Mutating a minibinder against a DUF7352 domain

The target is a DUF7352 domain-containing protein from Gammaproteobacteria. Its binding site combines strands near the N-terminus with neighboring loops and a little helix.

Target sequence: MRTIHKFRLEVNAEPQTLELPENSRLLHLEYVIPKRALTLWFEVTADMTAPLFPHKYRIFSTGDGIPDQAEYMGCAVDQYLPKSYHVYEIKD

Starting binder, 90 residues: NALGNLSSDEAKQAHRELVQYYLKKVKESKDARLKAYGLLGYANAAPKDALPVIIEKFNSDSKVRKEIMAVLERYKQQFPDFYDEMKKRQ

Computed backbone of the complex, before any changes:
């Protein structure tokens, strides 16, 4: 059985780690005002006893340098400003 | 959509099955940690219904209370408001 968990990333340039079970899939992301954060929805196992593994993410915008091995996850757009936030997973 | 009722009924049934999946773990587990995992899964699936149940268990059983905090620490990214609420009651 699978379900959906909601996560947040703060809008900043630093790497941020989410703890996810195996075989999780990012479904959607959205920029949330007024909290100035990205909300991420992951499809996950419903088994809350499953092991969790660290996944490192960074948020990039227009003009930022992005490491070659980073994996693109998706984009959220600010509805009120011409600004987009692109989320990448950083693979060490 | 002429088939909308069938889709709505299937979604309601899947939600009931998820809720029962967690409530079964709470009821049948003898281990306080497994009960805490079941309670947190219930909170994710049906937050309004789960909150009074979790608060009651938190106040009435110190072993379950300890395990709820351990599980919430592990899952605080998914439940930050609920983590904060239960931390105040600690």
């Amino acid at each position: 059985m699978r379900t959906i968990h909601k996560f947040r990333l703060e809008v900043n340039a630093e790497p941020q780690t989410l703890e996810l079970p195996e075989n999780s899939r990012l479904l959607h992301l959205e920029y949330v005002i007024p909290k100035r954060a990205l909300t991420l929805w992951f499809e996950v196992t419903a088994d809350m006893t499953a092991p969790l593994f660290p996944h490192k993410y960074r948020i990039f915008s227009t003009g930022d340098g992005i490491p070659d091995q980073a994996e693109y996850m998706g984009c959220a757009v600010d509805q009120y400003l011409p600004k987009s936030y692109h989320v990448y997973e950083i693979k060490d | 959509n002429a088939l909308g009722n069938l889709s709505s009924d299937e979604a309601k049934q899947a939600h009931r099955e998820l809720v029962q999946y967690y409530l079964k773990k709470v009821k049948e587990s003898k281990d306080a940690r497994l009960k805490a995992y079941g309670l947190l899964g219930y909170a994710n699936a049906a937050p309004k219904d789960a909150l009074p149940v979790i608060i009651e268990k938190f106040n009435s059983d110190s072993k379950v209370r300890k395990e709820i905090m351990a599980v919430l620490e592990r899952y605080k990214q998914q439940f930050p408001d609920f983590y904060d609420e239960m931390k105040k009651r600690q």

Initially, binder helix 1 meets target Met1 and Ala46, helix 2 meets target Met48 and Thr49, and helix 4 reaches from that loop to the strands. Each candidate mutates the template, the best binder so far. Every structure and binding effect here is a prediction from computation, with nothing measured.

Candidate 1 carries Tyr37Leu and Gln77Asn, and computed binding goes down sharply. In the template, Tyr37 rests on target Met48 and Thr49, while Gln77 lies against target Phe7 and Leu18 and hydrogen-bonds to the backbone of Thr17 and Glu19. The shorter asparagine may fall short of these partners, but no reliable pose emerges to check this.

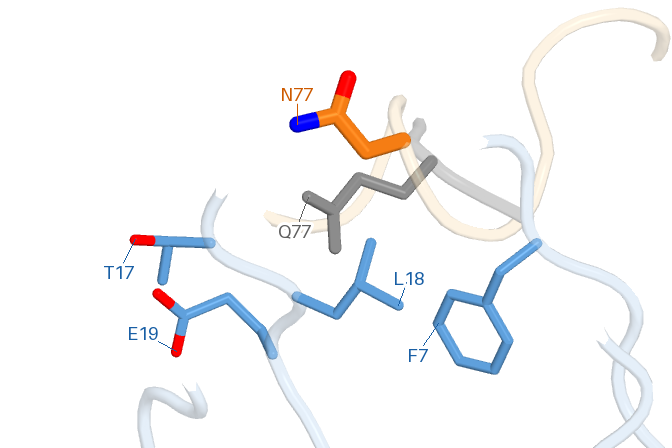
Gln77Asn overlaid on the template pose near target Phe7, Thr17, Leu18 and Glu19, with the old side chain gray, the new orange and the target blue. The close-ups each come from a single predicted structure, whose polar contacts are dashed; a bond that most other predictions lack is treated as absent in the text.

Candidate 2, Glu17Gln with Arg74His, scores below the template. Position 17 only grazes target Met1 either way. His74 still touches target Leu52 but lacks arginine's hydrogen bond to the backbone of target Ala50, the likelier cost.

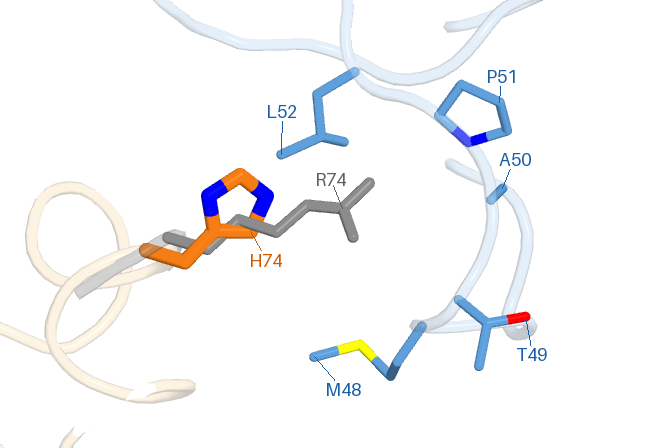
Arg74His beside target Met48 through Leu52.

Leu34Asn and Gln78Ser, in candidate 3, are predicted to weaken binding. Position 34 stays marginal to target Thr49. Gln78 lies against target His5 and Phe7, which the small serine only brushes. Binder Asn44 gains a hydrogen bond to the backbone of target Ile4, apparently too little to compensate.

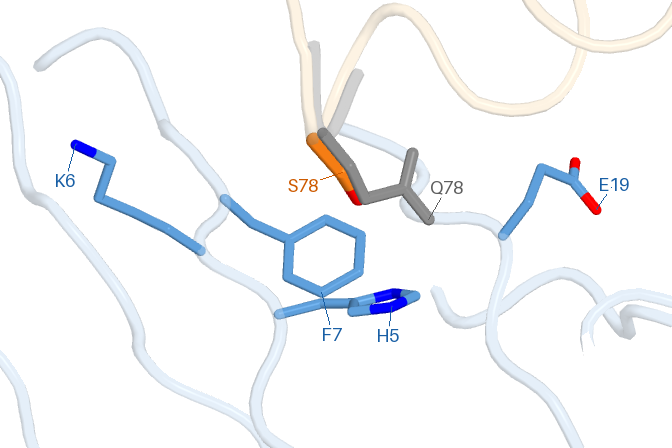
Gln78Ser with target His5, Lys6, Phe7 and Glu19.

With Arg74Lys and Gln78Glu in candidate 4, computed binding goes down, and the pose is uncertain. Lysine lacks the branched guanidinium that arginine offers the target backbone, and glutamate brings charge beside target His5 and Phe7. Either could be responsible.

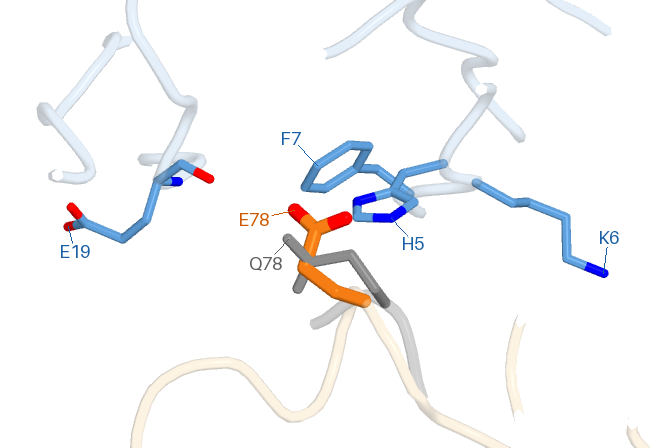
Gln78Glu overlaid on the template pose near target His5, Lys6, Phe7 and Glu19.

Candidate 5 combines Leu40Asp and Gln77Lys and scores far below the template, with no dependable pose. Leu40 had nestled against target Met48, a greasy neighbor that probably suits a carboxylate poorly. Lysine also replaces the amide that bonded to the target backbone, and this pairing cannot separate the effects.

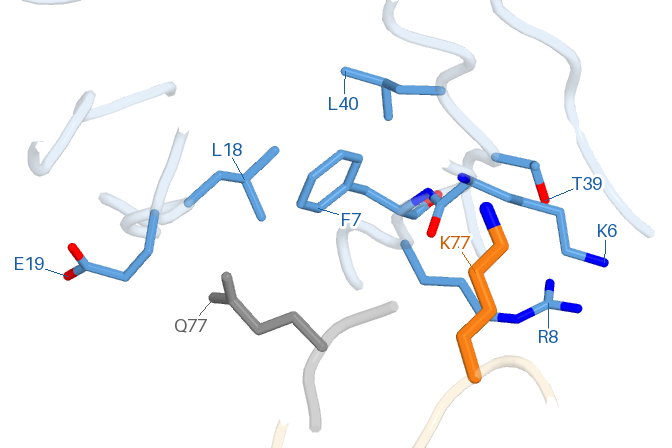
Gln77Lys overlaid on the template pose near target Phe7, Arg8, Leu18 and Glu19.

Candidate 6, Leu18Gly with Leu34Phe, is predicted to impair binding severely. Glycine removes the side chain that covered target Met1 and may loosen helix 1, while phenylalanine adds bulk near target Thr49. The complex is too uncertain to test either idea.

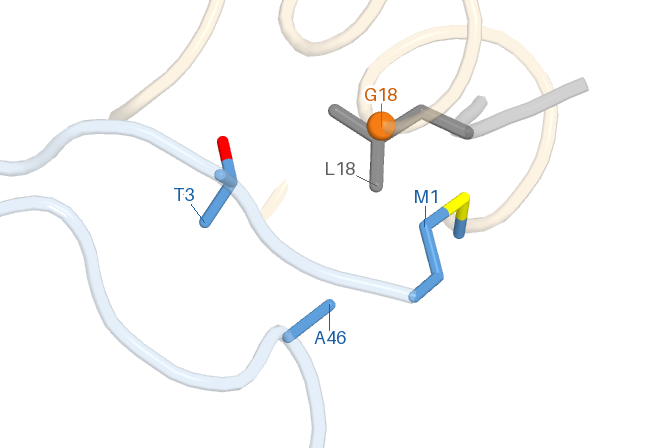
Leu18Gly near target Met1, Thr3 and Ala46.

For candidate 7, Gly4Asp and Tyr75Asn, computed binding goes down steeply and no clear pose forms. Gly4 has no lasting target contact. Tyr75, however, lies against target Met48 and Leu52 and hydrogen-bonds to the Met48 backbone, a role for which asparagine is probably too short.

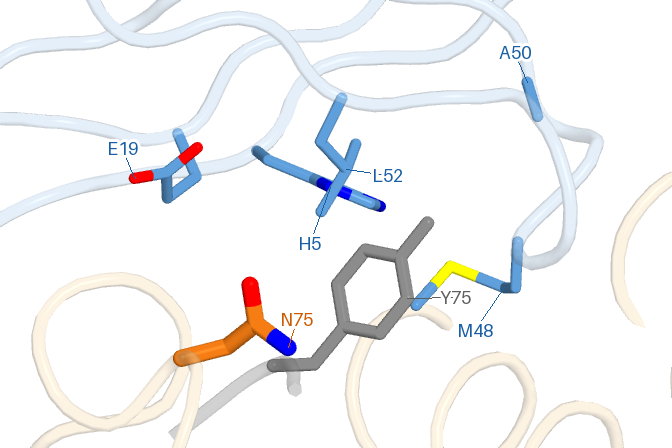
Tyr75Asn near target His5, Met48, Ala50 and Leu52.

Arg74Phe and Tyr75Val make candidate 8, which scores far below the template and has no trustworthy pose. Neither new side chain can donate a hydrogen bond as the old ones did to the backbone of target Ala50 and Met48. This suggests the loop needs more than hydrophobic cover.

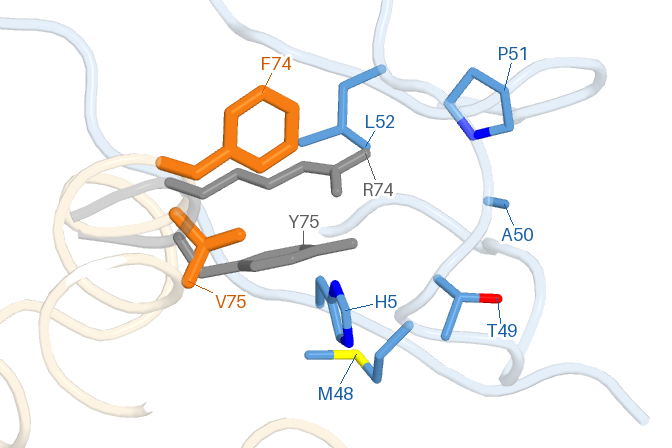
Arg74Phe and Tyr75Val overlaid on the template pose beside target Met48 through Leu52.

Candidate 9 pairs Tyr37Leu with Tyr75Arg, and computed binding goes up sharply. Leu37 keeps the contacts with target Met48 and Thr49. Arg75, long and tipped with donors, preserves both the packing on target Met48 and Leu52 and the bond to the Met48 backbone.

Nearby, binder Arg74 trades its bond to target Ala50 for a salt bridge with target Glu19, and binder Asn44 bonds to the backbone of target Ile4. Binder Leu40 slips off target Met48, and binder Gln77 loses its bond to target Thr17. The rearrangement may explain the gain, though neither mutation can claim it alone. Leu37 is evidently tolerable here, which casts suspicion on Asn77 in candidate 1. Both mutations enter the template.

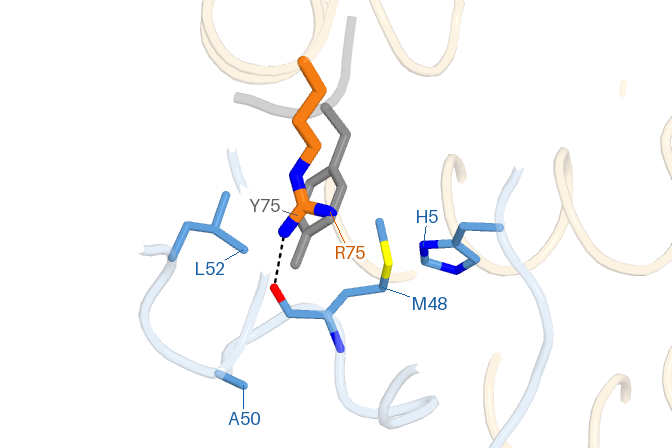
Tyr75Arg with target His5, Met48, Ala50 and Leu52.

Leu37Asp and Arg74Ala, in candidate 10, are predicted to weaken binding greatly. Asp37 loses target Thr49 and leaves a charge against Met48. Ala74 gives up the salt bridge to target Glu19, along with the packing and backbone hydrogen bond at Leu52. Both losses plausibly count.

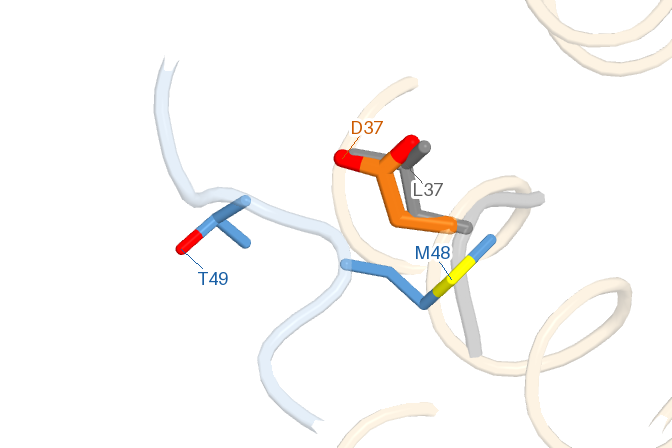
Leu37Asp beside target Met48 and Thr49.

Candidate 11, Leu51Lys with Lys57Ala, scores above the template. Neither helix 3 position touches the target consistently, before or after, so contacts do not explain the gain. Both mutations are kept.

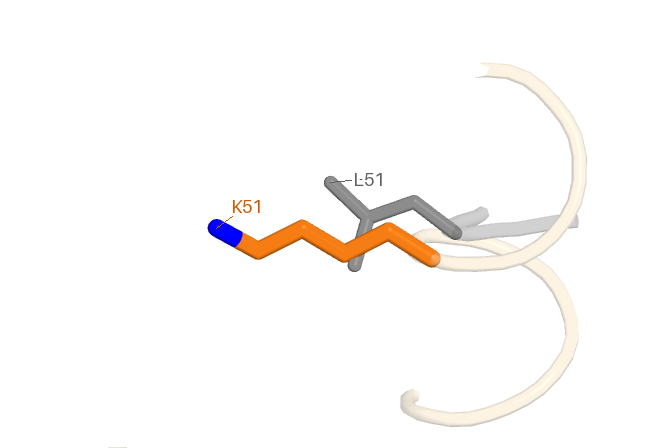
Leu51Lys, with no target residue near enough to draw.

Tyr21Trp and Asn44Gln give candidate 12, predicted to impair binding. The larger Trp21 extends from target Ala46 to Asp47. Gln44 still touches target His5 but loses the hydrogen bond to the Ile4 backbone, suggesting that asparagine's length places the amide better.

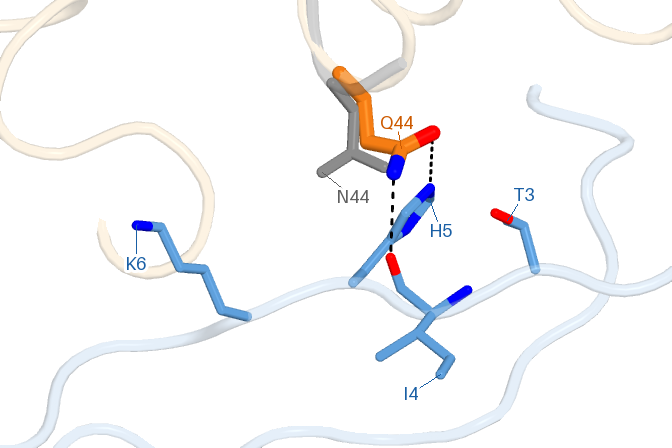
Asn44Gln with target Thr3, Ile4, His5 and Lys6.

Candidate 13 introduces Lys12Arg and Gln77Lys and is predicted to strengthen binding. Position 12 stays clear of the target. Like the glutamine in this template, Lys77 touches target Leu18 and pairs backbone to backbone with target Arg8, and it adds a hydrogen bond to target Gln16. That bond is a plausible source of the gain, although Arg12 comes with it and binder Arg74 packs less against target Glu19. Lys77 also appeared in candidate 5, so Asp40 or the earlier template probably accounts for that drop. Both mutations carry forward.

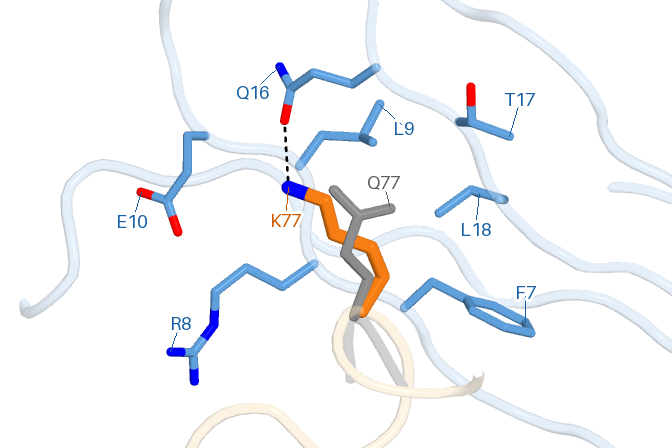
Gln77Lys near target Phe7, Arg8, Gln16 and Leu18.

In candidate 14, Gly41Glu with Gln78Asn, computed binding goes down by a wide margin. Glu41 hydrogen-bonds to target His5 and presses on Met48. Asn78 keeps target Phe7 but exchanges glutamine's hydrogen bond and packing at His5 for a bond to the Lys6 backbone. Binder Lys25 and Leu34 reach target Met48, while binder Tyr21 and Tyr22 lose packing on target Ala46 and binder Leu37 leaves target Thr49. The new contacts seem to displace a better fit.

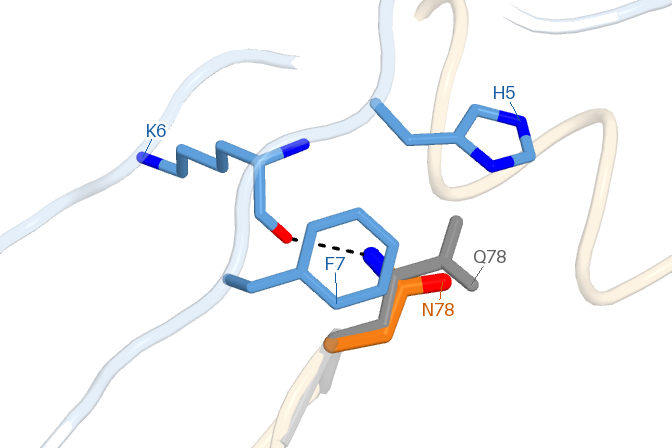
Gln78Asn with target His5, Lys6 and Phe7.

Candidate 15, Asn44Tyr with Lys77Glu, scores far below the template. Tyr44 bonds to the backbone of target Lys6 instead of Ile4. Glu77 retains target Arg8 and Leu18 but loses Gln16, and binder Arg74 lets go of target Glu19 and Leu52. Ring bulk or the reversed charge may shift helix 4.

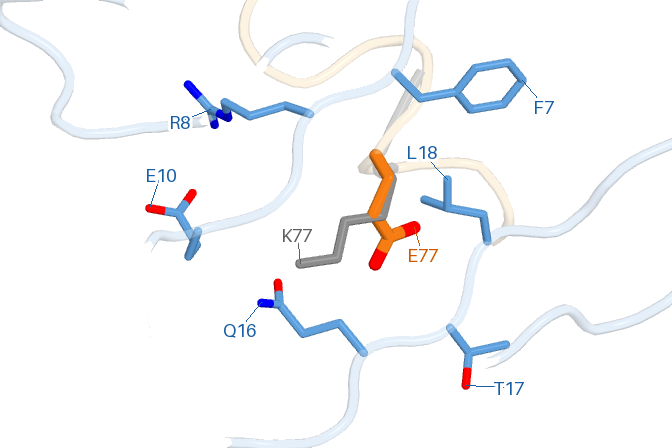
Lys77Glu near target Phe7, Arg8, Glu10, Gln16 and Leu18.

Leu40Ile and Lys77Arg, in candidate 16, are predicted to weaken binding. Ile40 sits more snugly on target Met48, Arg77 keeps lysine's contacts and adds packing on target Gln16, and binder Leu18 reaches target Thr3. These added contacts leave the decline unexplained.

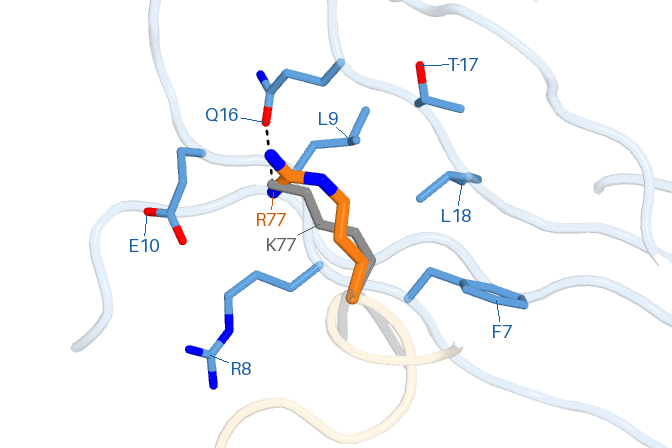
Lys77Arg near target Arg8, Glu10, Gln16 and Leu18.

The best design is candidate 13, with Lys12Arg, Tyr37Leu, Leu51Lys, Lys57Ala, Tyr75Arg and Gln77Lys. It scores far above the starting binder, and its interface is predicted with confidence.

Final sequence: NALGNLSSDEARQAHRELVQYYLKKVKESKDARLKALGLLGYANAAPKDAKPVIIEAFNSDSKVRKEIMAVLERRKKQFPDFYDEMKKRQ

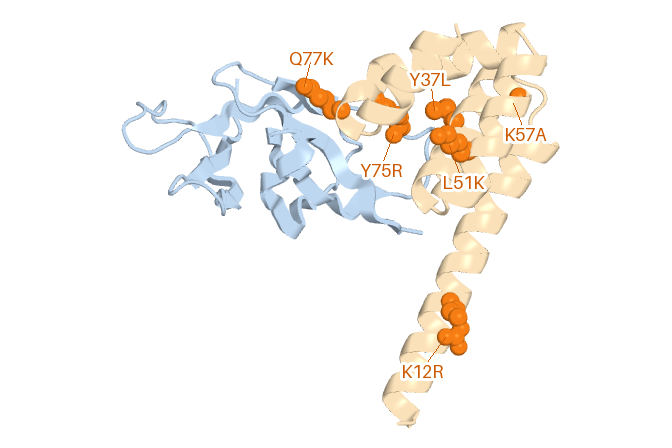
The final complex, target pale blue and binder pale orange, with side chains that differ from the start as orange spheres.

Since mutations came in pairs, individual preferences are inferences. The predictions favor long side chains on helix 4 that both pack and hydrogen-bond: Arg74 for target Glu19 and Leu52, Arg75 for target Met48 and Leu52, Lys77 for target Gln16 and Leu18, and Gln78 for target His5 and Phe7. They also favor a compact amide, Asn44, at the backbone of target Ile4, hydrophobic Leu37 on target Met48 and Thr49, and Leu18, Tyr21 and Tyr22 over target Met1 and Ala46. In the final model, binder Pro80 rests on target Arg8, and binder Asp81 forms salt bridges with target Arg8 and Lys35. The predictions disfavor shortening the helix 4 side chains, enlarging position 44, and placing acids at 37, 40 or 41 beside target Met48, or at 77 or 78. Extra contacts alone do not ensure better computed binding.